# Editing a minibinder against a DUF35 domain-containing protein

The target was a DUF35 domain-containing protein from Nitrososphaeria.

Target sequence: MILFDIIINYAEKGILLTTFCFSCKIHIWPPNRYCKFCFNKTGFRKINRKGILLEKSFSNLPDLVGYYGIGEFSGIRLIGSVDQSVLPYDRIRISQVGVKNNKLDLEFSKIEVKRLK

Starting binder: DQEDEEFFAFAFGDIEELLDELEEINPGSEEVVKMVKERLSMLLDAVAKGGNPETLKAELRQLYAFVKKLLDESQ

In silico complex, binder last:
Amino acid sequence: MILFDIIINYAEKGILLTTFCFSCKIHIWPPNRYCKFCFNKTGFRKINRKGILLEKSFSNLPDLVGYYGIGEFSGIRLIGSVDQSVLPYDRIRISQVGVKNNKLDLEFSKIEVKRLK
Amino acid sequence: DQEDEEFFAFAFGDIEELLDELEEINPGSEEVVKMVKERLSMLLDAVAKGGNPETLKAELRQLYAFVKKLLDESQ
Repeated sequence: MILFDIIINYAEKGILLTTFCFSCKIHIWPPNRYCKFCFNKTGFRKINRKGILLEKSFSNLPDLVGYYGIGEFSGIRLIGSVDQSVLPYDRIRISQVGVKNNKLDLEFSKIEVKRLK
Repeated sequence: DQEDEEFFAFAFGDIEELLDELEEINPGSEEVVKMVKERLSMLLDAVAKGGNPETLKAELRQLYAFVKKLLDESQ
């Protein structure tokens, strides 16, 4: 069974796993059985769903109309849908993990920054 | 060991999610969050070195319960 099938199976349950190098303490994406830095075999790890929006663009493609962005989460970059009001470098969370057409289907939402006391 | 790998795949992230939530609702938690993060880093090292899975799982369960208790007390 290939690594991506494992990740897709969990994503269907709303859970996003990445491959992870326990020696380097980094998430590896795209999934890879070996770490590019230390060459040890990777495991899996659930990603922290909090991150930052890096880029946003609008898609006119059929069935994909809307705003999409590249978010950075624990050092890896993921693509997800995002509301028009979210700006680059806003703090975001992965609000939904799913699968569409055997591919990850992610949604990002803005994290409201709480006022410091 | 597939069962062990699955346990480790979720345990670290689950604890980190609790820590994120704790930091959001309890402004006095900075020191304990730092302590837990340091312990998580040490446990990651132990997994990488092939430490005893039953011992590591027990330590992760204890850490989860500790953070969960703090979070519940903060709500």

All structures and binding effects described here were predicted by computation, not measured in a laboratory.

## Aspartate 14 to tyrosine, aspartate 20 to glutamine, isoleucine 25 to tryptophan

In the binder's first helix, Asp14 formed a salt bridge with target Lys46, Asp20 hydrogen-bonded to target Asn48 and lay against Lys50, and Ile25 made no lasting contact. The mutant was far inferior by the score, and the starting sequence remained the working design. It could not be placed reliably on the target. Removing acids beside lysines may have hurt, but so may the added bulk.

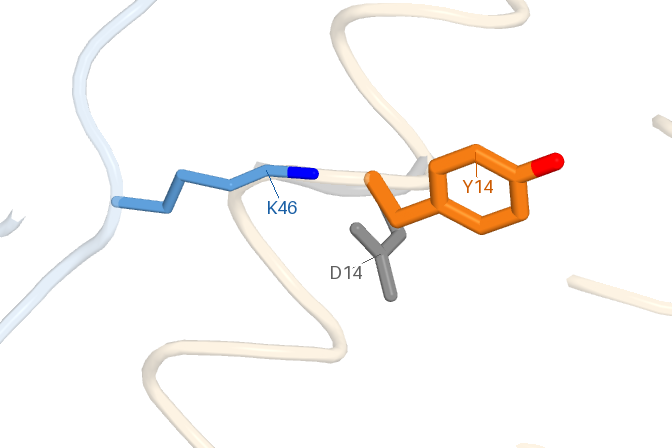
Aspartate 14 to tyrosine, overlaid on the earlier pose near Lys46, with the old side chain gray, the new one orange and target residues blue. Each close-up shows one of several predicted models, with close polar atoms joined by dashes; the text follows the consensus of the predictions, so the two can differ.

## Glutamate 6 to proline, phenylalanine 12 to methionine, glutamate 24 to tyrosine

Binder Glu6 hydrogen-bonded to target Tyr10, Phe12 rested against target Phe22 and Arg45, and Glu24 paired with target Lys50. These edits were predicted to be severely damaging and were dropped. Again no trustworthy pose emerged. Proline could have disturbed the first helix, although an aromatic ring and a charge were lost at the same time.

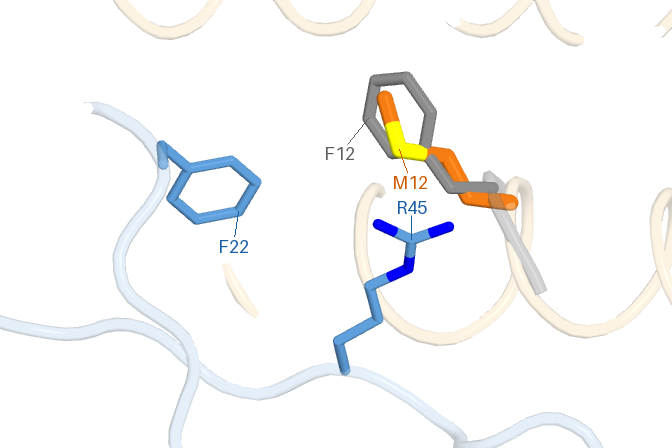
Phenylalanine 12 to methionine, with target Phe22 and Arg45.

## Glutamate 6 to methionine, aspartate 20 to serine, glutamate 21 to aspartate

Binder Glu6 and Asp20 reached target Tyr10 and the Asn48–Lys50 loop region, respectively, while Glu21 had no steady partner. This mutant was superior by the score and became the working design.

Met6 packed against target Tyr10 and Phe44, Ser20 only grazed the target, and Asp21 formed a salt bridge with target Lys50. Binder Glu5 also settled against target Phe44, and Glu17 exchanged target Lys46 for Arg49, adding a hydrogen bond to its backbone. Methionine plausibly suited the aromatic patch and Asp21 the lysine, but their contributions could not be separated.

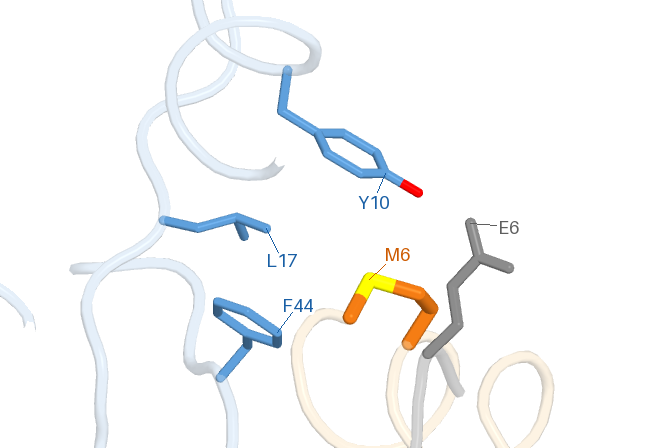
Glutamate 6 to methionine, with target Tyr10, Leu17 and Phe44.

## Glutamate 24 to aspartate

Binder Glu24 now lay against target Lys50 and Arg91, forming salt bridges with both. Shortening it was predicted to be advantageous, and the edit was kept. Asp24 preserved the salt bridges without the packing. Perhaps the shorter acid reached the same charges with less flexibility to give up.

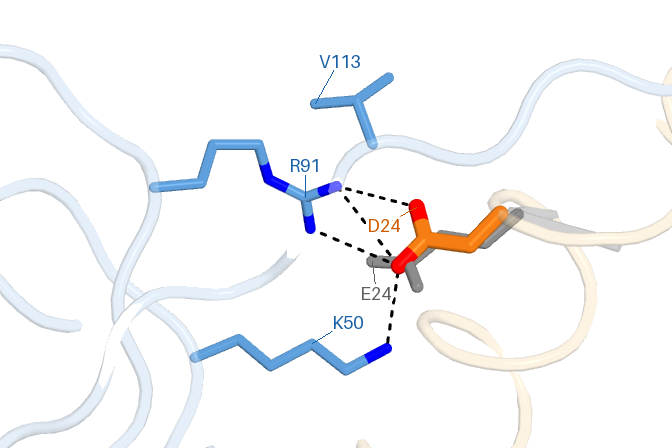
Glutamate 24 to aspartate, with target Lys50, Arg91 and Val113.

## Serine 20 to asparagine, valine 47 to threonine

Binder Ser20 brushed target Asn48, Lys50 and Arg91, and Val47, in the second helix, touched target Phe22. The mutant proved far inferior by the score and was discarded. Asn20 gained a hydrogen bond to target Asn48 and Thr47 still met Phe22, but binder Glu17 lost its bond to the backbone of target Arg49. That loss, or a hydroxyl beside an aromatic ring, may have been costly.

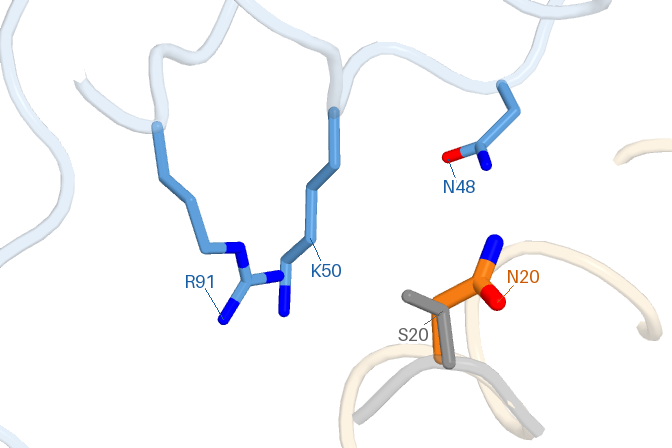
Serine 20 to asparagine, with target Asn48, Lys50 and Arg91.

## Glutamate 17 to glutamine

Binder Glu17 leaned on target Asn48 and engaged Arg49 through a salt bridge and a backbone hydrogen bond. The amide was predicted to be advantageous and entered the working design.

Gln17 gave up the salt bridge, retained the other contacts and hydrogen-bonded to target Asn48. Binder Ser20 now bonded to Asn48 too, and Asp14 packed against target Lys46. An amide both donates and accepts hydrogen bonds, which probably suited this loop better than a charge did.

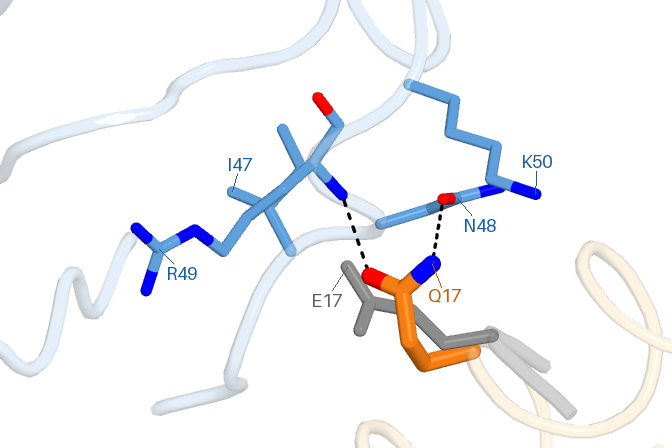
Glutamate 17 to glutamine, with target Ile47, Asn48, Arg49 and Lys50.

## Glutamate 23 to alanine

Binder Glu23, in the first helix, had no consistent contact with the target. The edit left the score essentially unchanged and was not retained. Ala23 found no partner either, as expected of a position outside the interface.

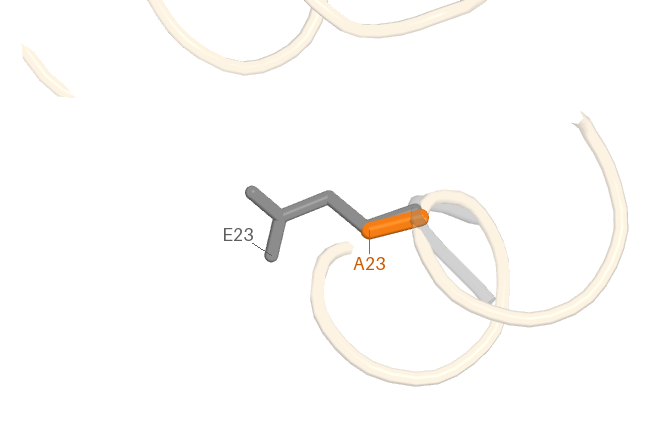
Glutamate 23 to alanine, with no target residue near enough to draw.

## Glutamine 2 to methionine

Near the binder's amino terminus, Gln2 just reached target Met1. Methionine was predicted to be tolerated, without gain, so glutamine stayed. Met2 skimmed target Ile6 instead, a contact apparently too marginal to matter.

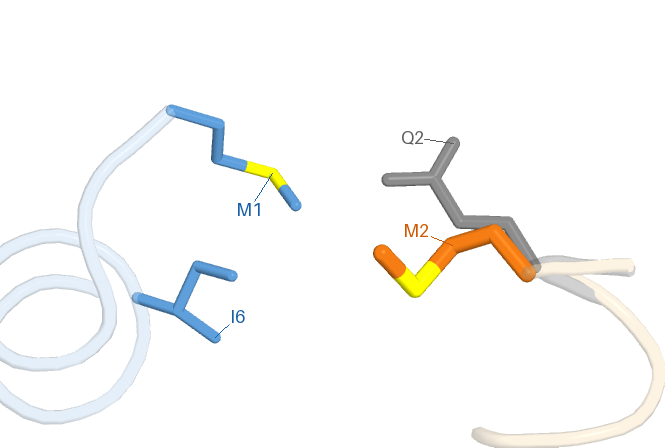
Glutamine 2 to methionine, with target Met1 and Ile6.

## Leucine 44 to aspartate

Leu44, in the binder's second helix, packed against target Phe20, Phe22 and Lys25. The mutant was inferior by the score and was set aside. Asp44 kept those neighbors and added a salt bridge to target Arg45, but binder Phe10 lost target Ile15, and Asp14 no longer packed against target Lys46. In this sequence, the bridge may not have repaid the cost of placing a charge beside aromatic rings.

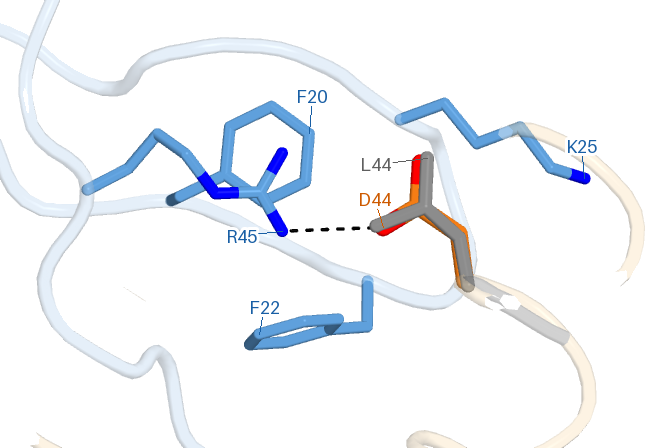
Leucine 44 to aspartate, with target Phe20, Phe22, Lys25 and Arg45.

## Leucine 40 to valine, leucine 44 to aspartate

Binder Leu40 made no steady target contact, while Leu44, a helical turn away, sat against target Phe20, Phe22 and Lys25. Together the edits were predicted to be advantageous, and both were carried forward.

Asp44 again bridged to target Arg45, and Val40 stayed off the interface. Binder Ser41 and Ala48 gained packing against target Lys25 and Ser23, respectively, though Asp14 again lost its packing on target Lys46. Since Asp44 alone had been unfavorable, Val40 made the difference, perhaps by letting the second helix seat more closely. Valine was never tested with Leu44.

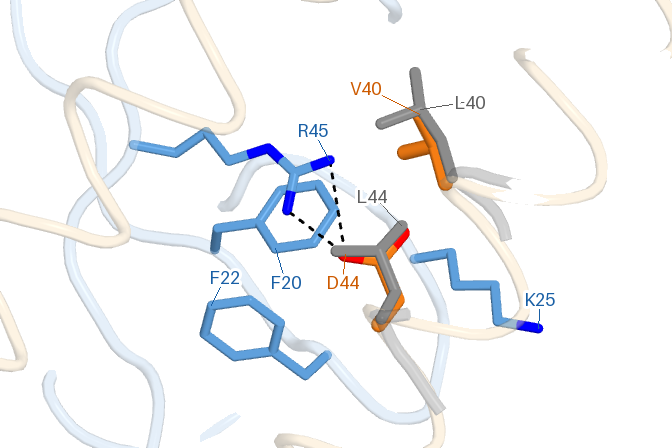
Leucine 44 to aspartate and leucine 40 to valine, with target Phe20, Phe22, Lys25 and Arg45.

## Serine 29 to alanine

Ser29, early in the binder's second helix, had no regular target partner. The mutant was about level with the working design by the score and was not adopted. Ala29 likewise stayed clear of the target, which probably explained the indifference.

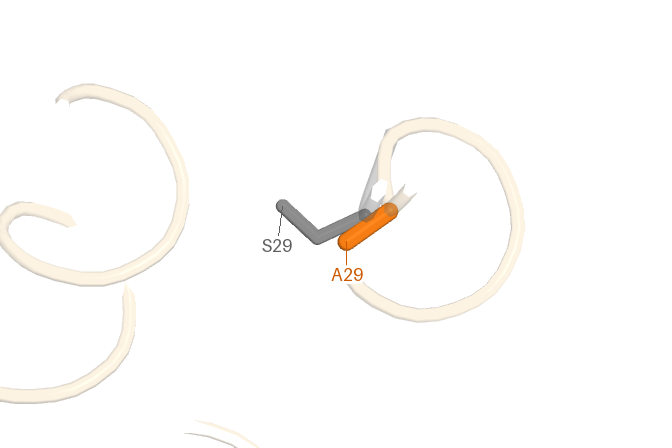
Serine 29 to alanine, with no target residue within drawing range.

## Glutamate 5 to methionine, phenylalanine 10 to methionine, alanine 11 to valine

Binder Glu5 paired with target Arg33 and touched Phe44, Phe10 nestled against target Tyr10, Ile15 and Leu17, and Ala11 had no steady contact. The combination was predicted to be tolerated but no better, and the working design stood.

Met5 kept target Phe44 without the salt bridge, Met10 held target Tyr10 and Ile15 while trading Leu17 for Lys46, and Val11 remained uninvolved. Binder Pro27 also met target Leu116. Methionine seemed able to cover much of the ring's hydrophobic patch, although gains and losses may have canceled.

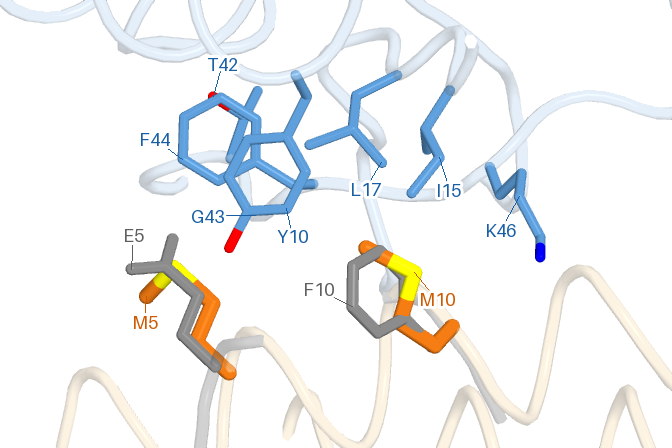
Phenylalanine 10 to methionine and glutamate 5 to methionine, with target Tyr10, Ile15, Leu17, Thr42, Gly43, Phe44 and Lys46.

## Phenylalanine 10 to leucine, aspartate 14 to serine

Binder Phe10 covered target Tyr10, Ile15 and Leu17, and Asp14 paired with target Lys46. This mutant was predicted to be strongly damaging and was rejected.

Leu10 touched only target Lys46, with which Ser14 made a hydrogen bond in place of the salt bridge. Binder Glu5, Phe12 and Asp44 also lost their packing on target Phe44, Phe22 and Phe20, respectively. Leucine may have lacked the reach of phenylalanine or methionine, but the missing charge could equally have loosened the interface.

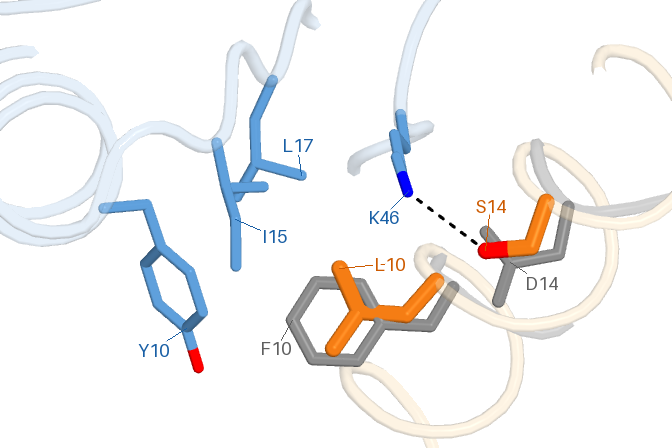
Phenylalanine 10 to leucine and aspartate 14 to serine, with target Tyr10, Ile15, Leu17 and Lys46.

## Alanine 9 to glycine, aspartate 14 to alanine, serine 41 to glycine

Binder Ala9 lay against target Phe44 and made a backbone-to-backbone hydrogen bond with Lys46, the partner of binder Asp14. Binder Ser41 packed against and hydrogen-bonded to target Lys25. By the score the mutant was greatly inferior, and none of its edits was kept.

Gly9 retained only the backbone bond, Ala14 lost contact, and Gly41 scarcely reached target Lys25. Each edit removed an interaction, and the glycines may also have destabilized the helices.

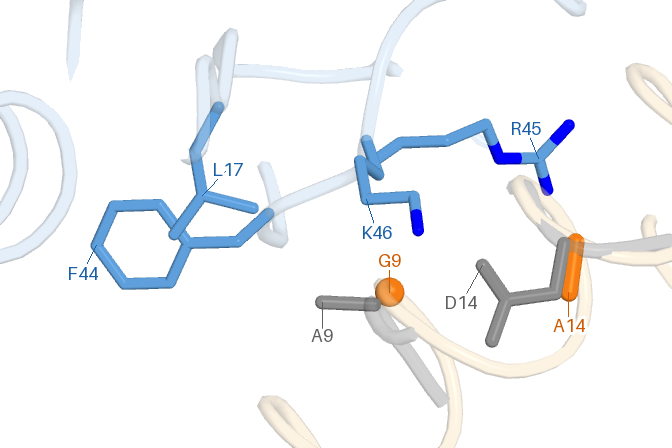
Alanine 9 to glycine and aspartate 14 to alanine, with target Leu17, Phe44, Arg45 and Lys46.

## Alanine 9 to leucine, glutamate 16 to alanine, serine 41 to glycine

Binder Ala9 sat close to target Phe44 and the Lys46 backbone, Glu16 formed a salt bridge with target Arg45, and Ser41 bonded to target Lys25. The edits were predicted to be highly damaging and were abandoned. No dependable pose was obtained. Leucine may have been too large where the backbones met, though the other edits also removed polar partners.

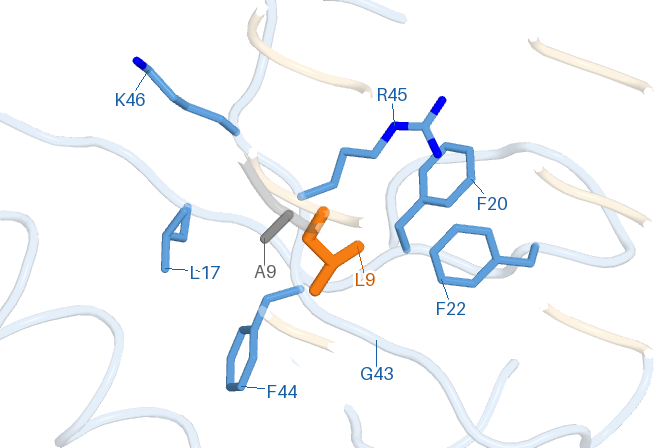
Alanine 9 to leucine, overlaid on the earlier pose, with target Leu17, Phe20, Phe22, Gly43, Phe44, Arg45 and Lys46.

## Glutamine 17 to tryptophan, aspartate 24 to glutamine, aspartate 44 to alanine

Binder Gln17 bonded to target Asn48 and the Arg49 backbone, Asp24 paired with target Lys50 and Arg91, and Asp44 bridged to target Arg45 beside Phe20, Phe22 and Lys25. The mutant was far inferior by the score, leaving the working design unchanged.

Trp17 packed against target Lys46 and Arg49 and bonded to the Ile47 backbone, Gln24 merely hydrogen-bonded to target Lys50, and Ala44 hardly touched the target. Binder Ala9 gained target Arg45, while Ser20 lost its bond to target Asn48. The new packing probably could not replace the lost salt bridges and hydrogen bonds.

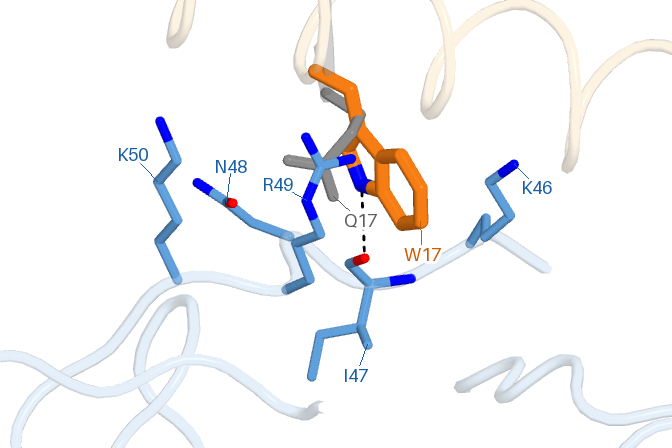
Glutamine 17 to tryptophan, with target Lys46, Ile47, Asn48, Arg49 and Lys50.

## The final design and what the target wants

The best design carried Met6, Gln17, Ser20, Asp21, Asp24, Val40 and Asp44. It was far superior to the start by the score, with a confidently predicted interface.

Final binder: DQEDEMFFAFAFGDIEQLLSDLEDINPGSEEVVKMVKERVSMLDDAVAKGGNPETLKAELRQLYAFVKKLLDESQ

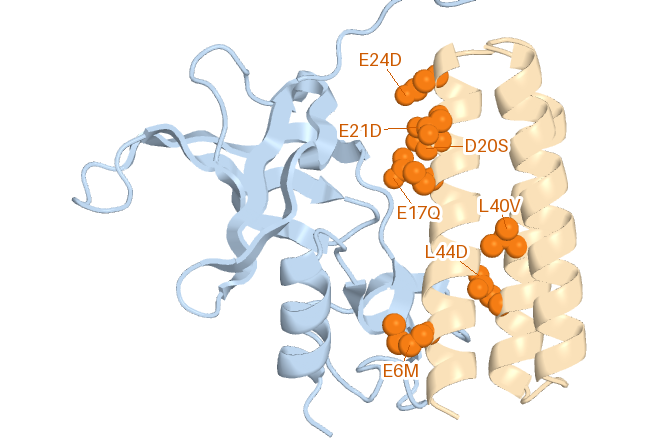
The final complex, with the target pale blue, the binder pale orange and side chains differing from the start as orange spheres.

The predictions favored hydrophobic side chains over the target's nonpolar patches: binder Met6 and a large residue at position 10 around target Tyr10, Ile15, Leu17 and Phe44, and binder Phe12, Val47 and Ala48 against target Phe22. Alanine seemed to suit binder position 9, where the backbones met.

Along the target's basic surface they favored acids, with binder Asp14 at Lys46, Glu16 at Arg45, Asp21 at Lys50, and Asp24, preferred to glutamate, at Lys50 and Arg91. Target Asn48 and the Arg49 backbone were better served by neutral Gln17, supported by Ser20. On the second helix, Ser41 and Asp45 held target Lys25, and Asp44 was favorable only alongside Val40.

The predictions argued against removing Asp14 or Asp24, putting proline or glycine in the contacting helices, and crowding position 9, although each warning came from mutants with several edits. Single edits at peripheral positions 2, 23 and 29 offered no predicted gain.